The target is a bacterial phage tail sheath family protein.

Target sequence: MRSGIDPSPSKSFMPMPPVEFVDTEQFLTFLKRAIDEDTQWVVFEPNNEVLWERVKDKIHSFLRAQWRASHLKGLTEDEAFTIVCDRSSMTQDDILNGRLICEIGVAPVRPAEFVIFRLLQNTADAQV

Starting nanobody, numbered sequentially along the chain: QVQLVESGGGLVRPGGSLRLSCAASGSIFRIYLMGWYRQAPGKQRELVARIIIDGSTSYADSVKGRFTISRDNAKNAVYLQMNSLKPEDTAVYYCNAIVFSPRGRHYWGQGTQVTVSS

Folding the sequences together gives this model.
């Protein structure tokens, strides 16, 4: 992990071993929390395509910053992350019940494996 | 750009089997998801099966237990084994791929016809 993020190296690990492990689990936890916090405003919005684009814009800006800080692997953004937030990630039932679902893939610097996680947020449609 | 080429469609009697294939080519960086959709005349295109890069699969309820999706990551190919075919499976079947890109770019094949009839 590089500076410019606060990747807490606080999860149980030895920082400088003969094996170069970066604590990828702590970094992924940081990403999940940051994205979840940065998208809380979704609760006030109707669950529609306009919202999905705004959510993708927000997540895109955040992940681009992580990539520019060398916390994601890739010569281009195309290799570093992907964000899917449309009818391929959500059913019609999800949409009507105010469940906004994004599938987010990232390529952490270590290990060199692509990791996928889901963001779930409730929209205004989930409230009475 | 990514091109998807489907094959394996055709005419089959009820109870028969077909195997659809789809190969991705072109400027391939890494395919996140591949899948099959179908569209019958006068109906909306619906998801049939999908397989993600981690190997996890999803199926429409109408095909569970009869259809099996698989992928060959080395060939960037996906296959749909369709068994116990019924007339209601008659449709144009489309291959879909989502590649790694910031906004998850979709690519579609031109479709292959599957017809199940006596």
């Amino acid at each position: 992990m590089r500076s410019g993020i606060d990747p807490s190296p606080s999860k149980s690990f030895m920082p400088m071993p003969p094996v170069e492990f970066v604590d990828t689990e702590q970094f992924l936890t940081f990403l999940k929390r940051a994205i979840d916090e940065d998208t809380q405003w979704v609760v006030f919005e109707p669950n529609n395509e306009v919202l999905w684009e705004r959510v993708k814009d927000k997540i895109h800006s955040f992940l681009r910053a992580q990539w520019r800080a060398s916390h994601l692997k890739g010569l281009t953004e195309d290799e570093a992350f992907t964000i899917v937030c449309d009818r391929s990630s959500m059913t019609q039932d999800d949409i009507l019940n105010g469940r906004l679902i994004c599938e987010i893939g990232v390529a952490p610097v270590r290990p060199a494996e692509f990791v996928i996680f889901r963001l779930l947020q409730n929209t205004a449609d989930a409230q009475v | 750009q990514v091109q998807l080429v489907e094959s394996g469609g055709g005419l089959v009697r009820p109870g028969g089997s077909l195997r659809l294939s789809c190969a991705a080519s072109g400027s391939i960086f890494r395919i996140y998801l591949m899948g099959w959709y179908r569209q019958a005349p006068g109906k909306q295109r619906e998801l049939v099966a999908r397989i993600i890069i981690d190997g996890s699969t999803s199926y429409a309820d109408s095909v569970k237990g009869r259809f099996t999706i698989s992928r060959d990551n080395a060939k960037n190919a996906v296959y749909l084994q369709m068994n116990s075919l019924k007339p209601e499976d008659t449709a144009v079947y489309y291959c879909n791929a989502i590649v790694f890109s910031p906004r998850g770019r979709h690519y579609w094949g031109q479709g292959t016809q599957v017809t199940v009839s006596s």

All structures and binding effects described here were computed, not measured.

## Position 104

Mutating glycine 104 to proline in the binder's CDR3 sent computed binding sharply down. The glycine had only grazed the target's Thr82, Ile83 and Val84, and the mutant could not be placed with confidence. Proline may have forbidden a backbone shape that the loop needed.

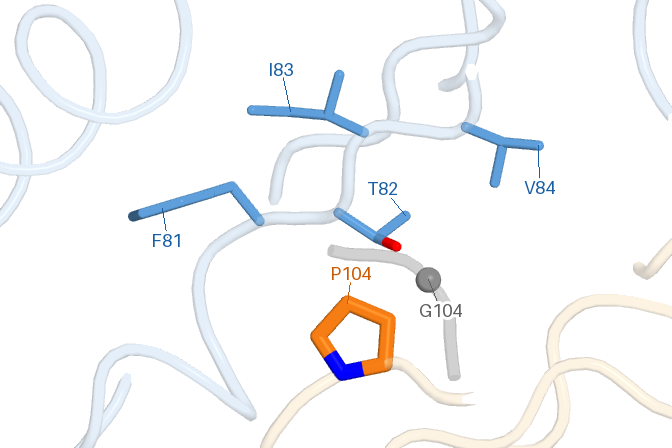
Glycine 104 to proline, overlaid on the earlier pose near target residues Phe81 to Val84, with the old side chain gray, the new orange and the target blue. These views use one predicted model apiece and draw its polar contacts as dashes; the description keeps to bonds found in a majority of the models.

## Position 106

Histidine 106 to asparagine, also in CDR3, was predicted to be deleterious. The histidine had hydrogen-bonded to the target's Asp86. No reliable pose emerged with asparagine, which was perhaps too short to preserve that bond.

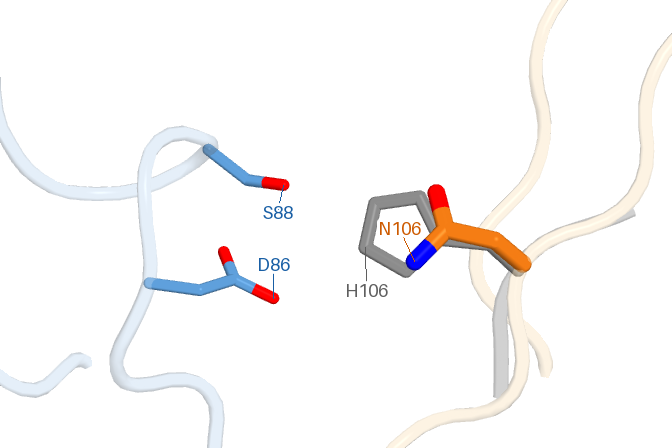
Histidine 106 to asparagine, with target Asp86 and Ser88.

## Position 98

With isoleucine 98 changed to proline, the design came out far behind in the prediction. This CDR3 isoleucine had rested against the target's Val84. The mutant's placement was uncertain, but proline plausibly disturbed both that hydrophobic contact and the base of the loop.

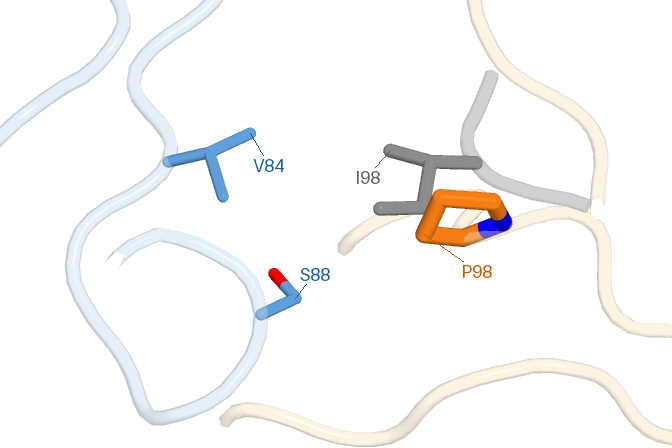
Isoleucine 98 to proline, overlaid on the earlier pose beside target Val84 and Ser88.

## Position 102

Predicted affinity increased with proline 102 to alanine in CDR3, and this design became the incumbent. Alanine retained contact with the target's His60, Glu77 and Phe81 and the backbone hydrogen bond with Ile83. Its own backbone also bonded to target Asp78, probably through the amide hydrogen that proline lacks. Elsewhere, binder Phe29 and Phe100 reached target Glu79, and binder Arg30 reached Phe114.

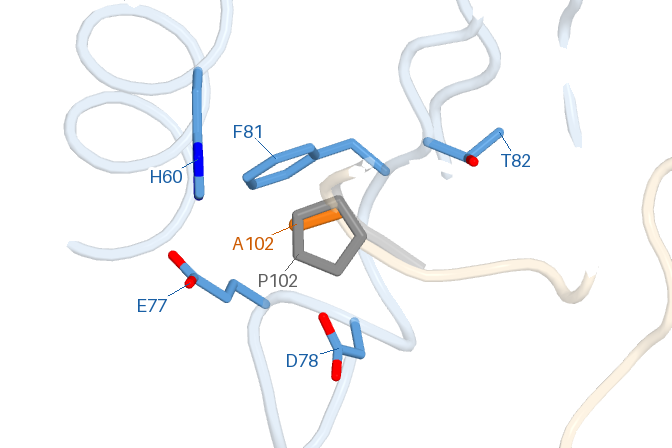
Proline 102 to alanine, with target His60, Glu77, Asp78 and Phe81.

## Position 54

Aspartate 54 to phenylalanine, in CDR2, was expected to give a much weaker binder. The residue traded the target's Ile116 for Phe114, while binder Arg30 lost Phe114 and binder Phe29 lost Glu79. Despite some gains elsewhere, the bulky ring may have displaced useful CDR1 contacts.

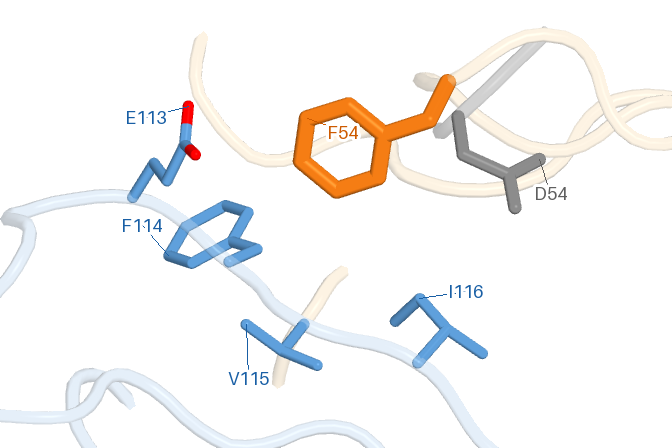
Aspartate 54 to phenylalanine, with target Phe114 and Ile116.

## Position 32

Changing tyrosine 32 to lysine in CDR1 greatly decreased predicted affinity. The tyrosine had covered the target's Thr82, Val84 and Ile116 and hydrogen-bonded to Glu103. Lysine touched only target Phe114, and the binder shifted. A flexible, charged chain seemed a poor substitute for a ring on this largely nonpolar patch.

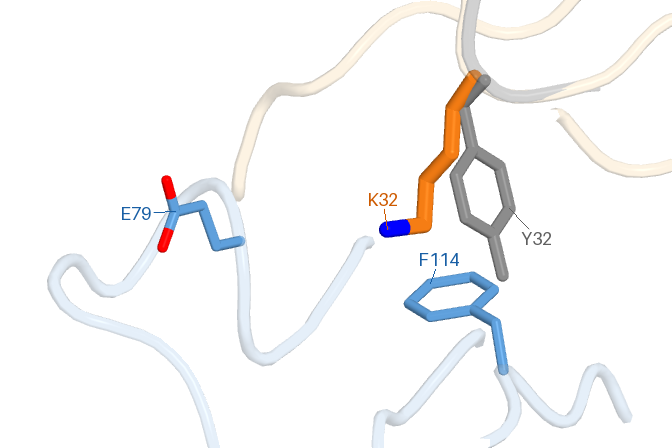
Tyrosine 32 to lysine, with the old binder overlaid on the new pose near target Glu79 and Phe114.

## Position 29

Computed binding went down when phenylalanine 29 was mutated to tyrosine in CDR1. The phenylalanine had lain against the target's Glu79 and Phe114, whereas tyrosine made no lasting contact. Its added hydroxyl may have been awkward to accommodate.

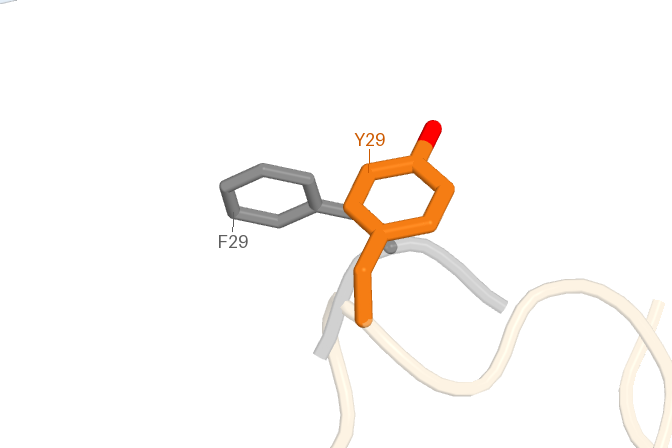
Phenylalanine 29 to tyrosine, with the old binder overlaid on the new pose and no target residue near enough to draw.

## Position 32 with phenylalanine

Tyrosine 32 to phenylalanine came out ahead in the prediction and joined Ala102 in the incumbent. The hydrogen bond to the target's Glu103 disappeared, but the ring kept Thr82, Val84 and Ile116 and now packed against Glu103 and Gly105. The binder's framework Tyr37 also gained a hydrogen bond to target Ser88. Ring packing apparently mattered more than the hydroxyl.

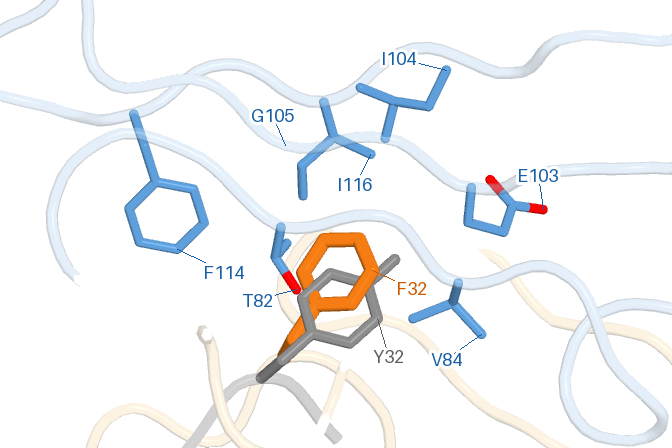
Tyrosine 32 to phenylalanine, with target Thr82, Val84, Glu103, Gly105 and Ile116.

## Position 102 with histidine

Alanine 102 to histidine was predicted to be strongly deleterious. Histidine kept most of alanine's interactions, touched the target's His60 and added a hydrogen bond to Asp78, though the backbone bond with Phe81 was lost. These contacts did not account for so large a drop; crowding was one possibility.

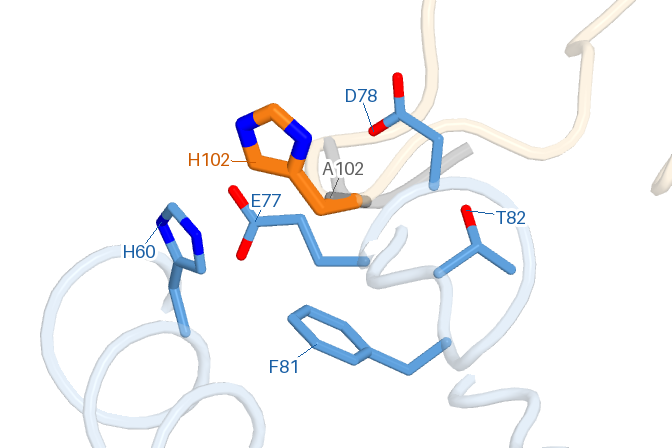
Alanine 102 to histidine, with target His60, Glu77, Asp78 and Phe81.

## Position 100

Phenylalanine 100 to leucine, in CDR3, was predicted to be roughly neutral and was not kept. The ring had spanned the target's Glu79 to Thr82, Gly105, Val106 and Phe114. Leucine reached only Phe114, which binder Phe32 now touched too. Why the lost packing cost so little was unclear.

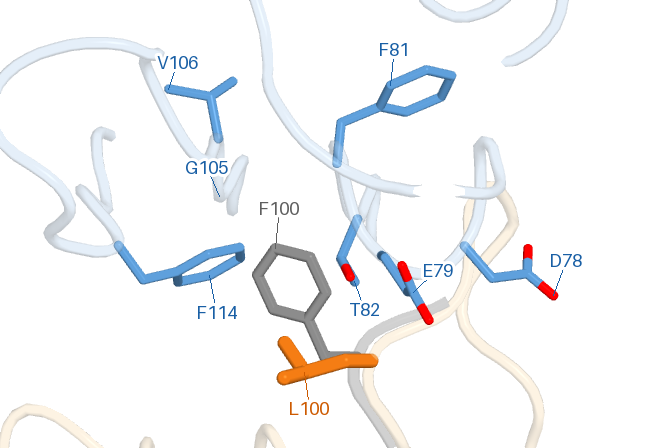
Phenylalanine 100 to leucine, with target Glu79, Phe81, Thr82, Gly105, Val106 and Phe114.

## Position 100 with tryptophan

The design with phenylalanine 100 mutated to tryptophan was expected to be a stronger binder and became the incumbent. Tryptophan preserved most of the packing and added hydrogen bonding to the target backbone at Asp78, Glu79 and Phe81. Its indole NH, a donor that phenylalanine and leucine lack, probably supplied the advantage.

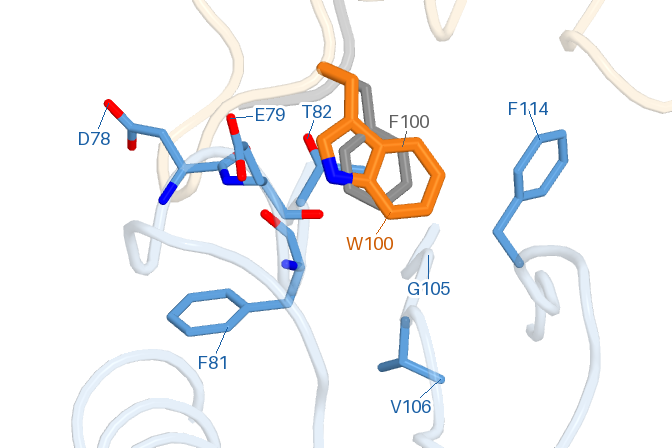
Phenylalanine 100 to tryptophan, with target Asp78, Glu79, Phe81, Thr82 and Phe114.

## Position 32 with tryptophan

Phenylalanine 32 to tryptophan decreased predicted affinity. The larger ring touched the target's Gly105 but left Val84. Binder Leu33 and Tyr37 also lost their contacts with target Ser88, and binder Ile52 lost Glu103, suggesting that the extra bulk pushed neighbours away.

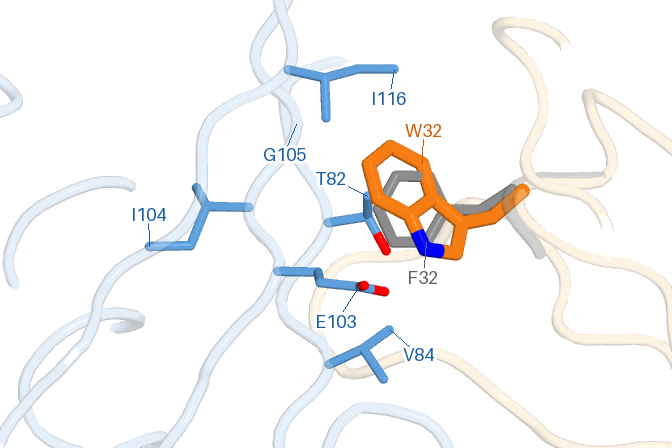
Phenylalanine 32 to tryptophan, with target Thr82, Val84, Glu103, Gly105 and Ile116.

## Position 32 with proline

Computed binding went down steeply with phenylalanine 32 to proline, and no trustworthy pose was found. Proline presumably could not replace the ring's coverage of target Thr82, Val84, Glu103 and Ile116, and may have distorted CDR1.

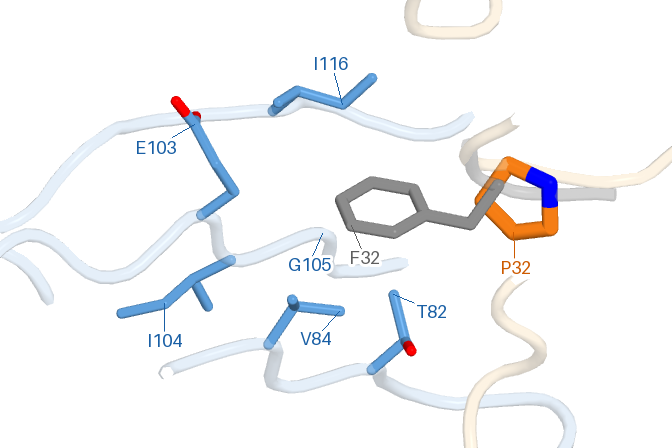
Phenylalanine 32 to proline, overlaid on the earlier pose beside target Thr82, Val84, Glu103 and Ile116.

## Position 29 with serine

Phenylalanine 29 to serine left predicted affinity about the same, and the incumbent stood. Contact with the target's Glu79 vanished, while binder Tyr37 gained packing against target Arg87 and Ser88. The Glu79 contact thus looked dispensable, so its loss alone was unlikely to explain the earlier tyrosine result.

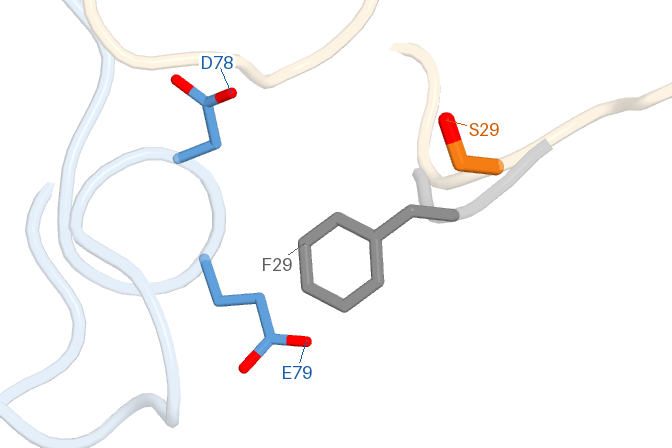
Phenylalanine 29 to serine, with target Asp78 and Glu79.

## Position 98 with glutamine

Isoleucine 98 to glutamine came out behind in the prediction. Glutamine still met the target's Val84 and added a hydrogen bond to Thr82. However, binder Ala102 lost target His60 and its backbone bond with Ile83, and binder Tyr37 lost a bond to Ser88. The new polar contact may have unsettled the loop.

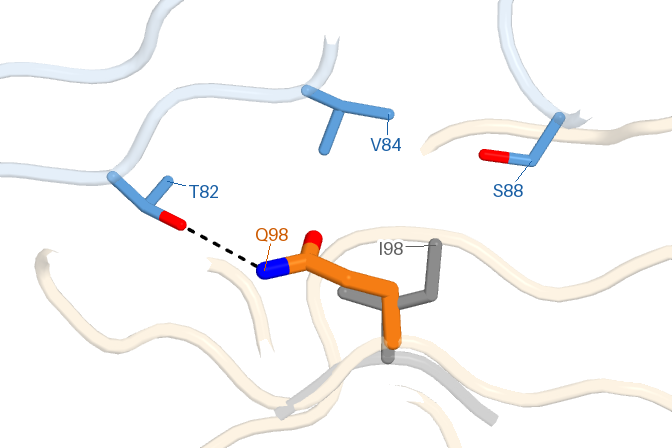
Isoleucine 98 to glutamine, with target Thr82, Val84 and Ser88.

## Position 103

Reversing a CDR3 charge by mutating arginine 103 to aspartate was predicted to be deleterious. Although close to the target's positive Lys56, arginine had formed salt bridges with Glu53 and Asp57 and a hydrogen bond with His60. Aspartate merely brushed Lys56 and Ile83, and binder Ala102 lost its backbone bond with Ile83. The acidic face of this target helix probably disfavored a short, negative side chain.

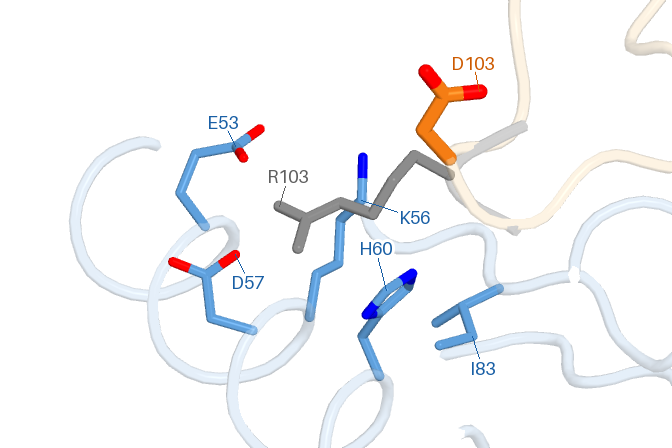
Arginine 103 to aspartate, with target Glu53, Lys56, Asp57 and His60.

## What the predictions favor

The best design combined tyrosine 32 to phenylalanine, phenylalanine 100 to tryptophan and proline 102 to alanine. It came out far ahead of the starting nanobody in the prediction, with a confidently modelled interface.

Final sequence: QVQLVESGGGLVRPGGSLRLSCAASGSIFRIFLMGWYRQAPGKQRELVARIIIDGSTSYADSVKGRFTISRDNAKNAVYLQMNSLKPEDTAVYYCNAIVWSARGRHYWGQGTQVTVSS

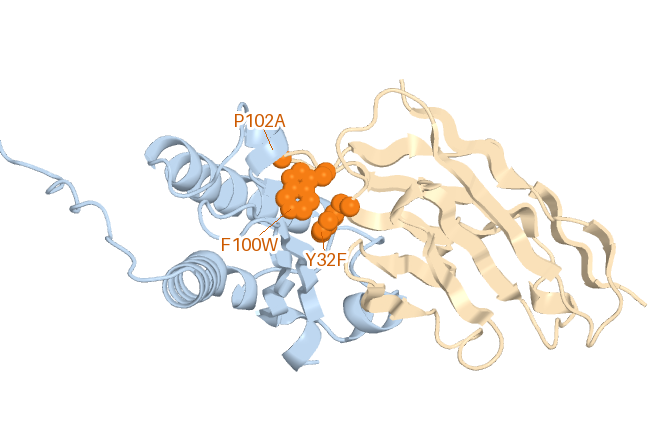
The final complex, with the target pale blue, the binder pale orange and the mutated side chains as orange spheres.

The predictions favored a binder that laid CDR3 along the target strand from Phe81 to Val84. That loop was best served by hydrophobic Ile98 against target Val84, by Trp100 packing and bonding to exposed target backbone, and by small Ala102 with its free backbone amide. Positive Arg103 suited target Glu53 and Asp57, and His106 suited target Asp86. In CDR1, a plain phenyl ring at position 32 best fitted target Thr82, Val84, Glu103 and Ile116.

The changes to avoid in the binder were proline at 32, 98 or 104, lysine or tryptophan at 32, phenylalanine at 54, histidine at 102 and a negative charge at 103. Tyrosine at 29, glutamine at 98 and asparagine at 106 were also disfavored. An added hydrogen bond appeared to help only when the surrounding fit survived.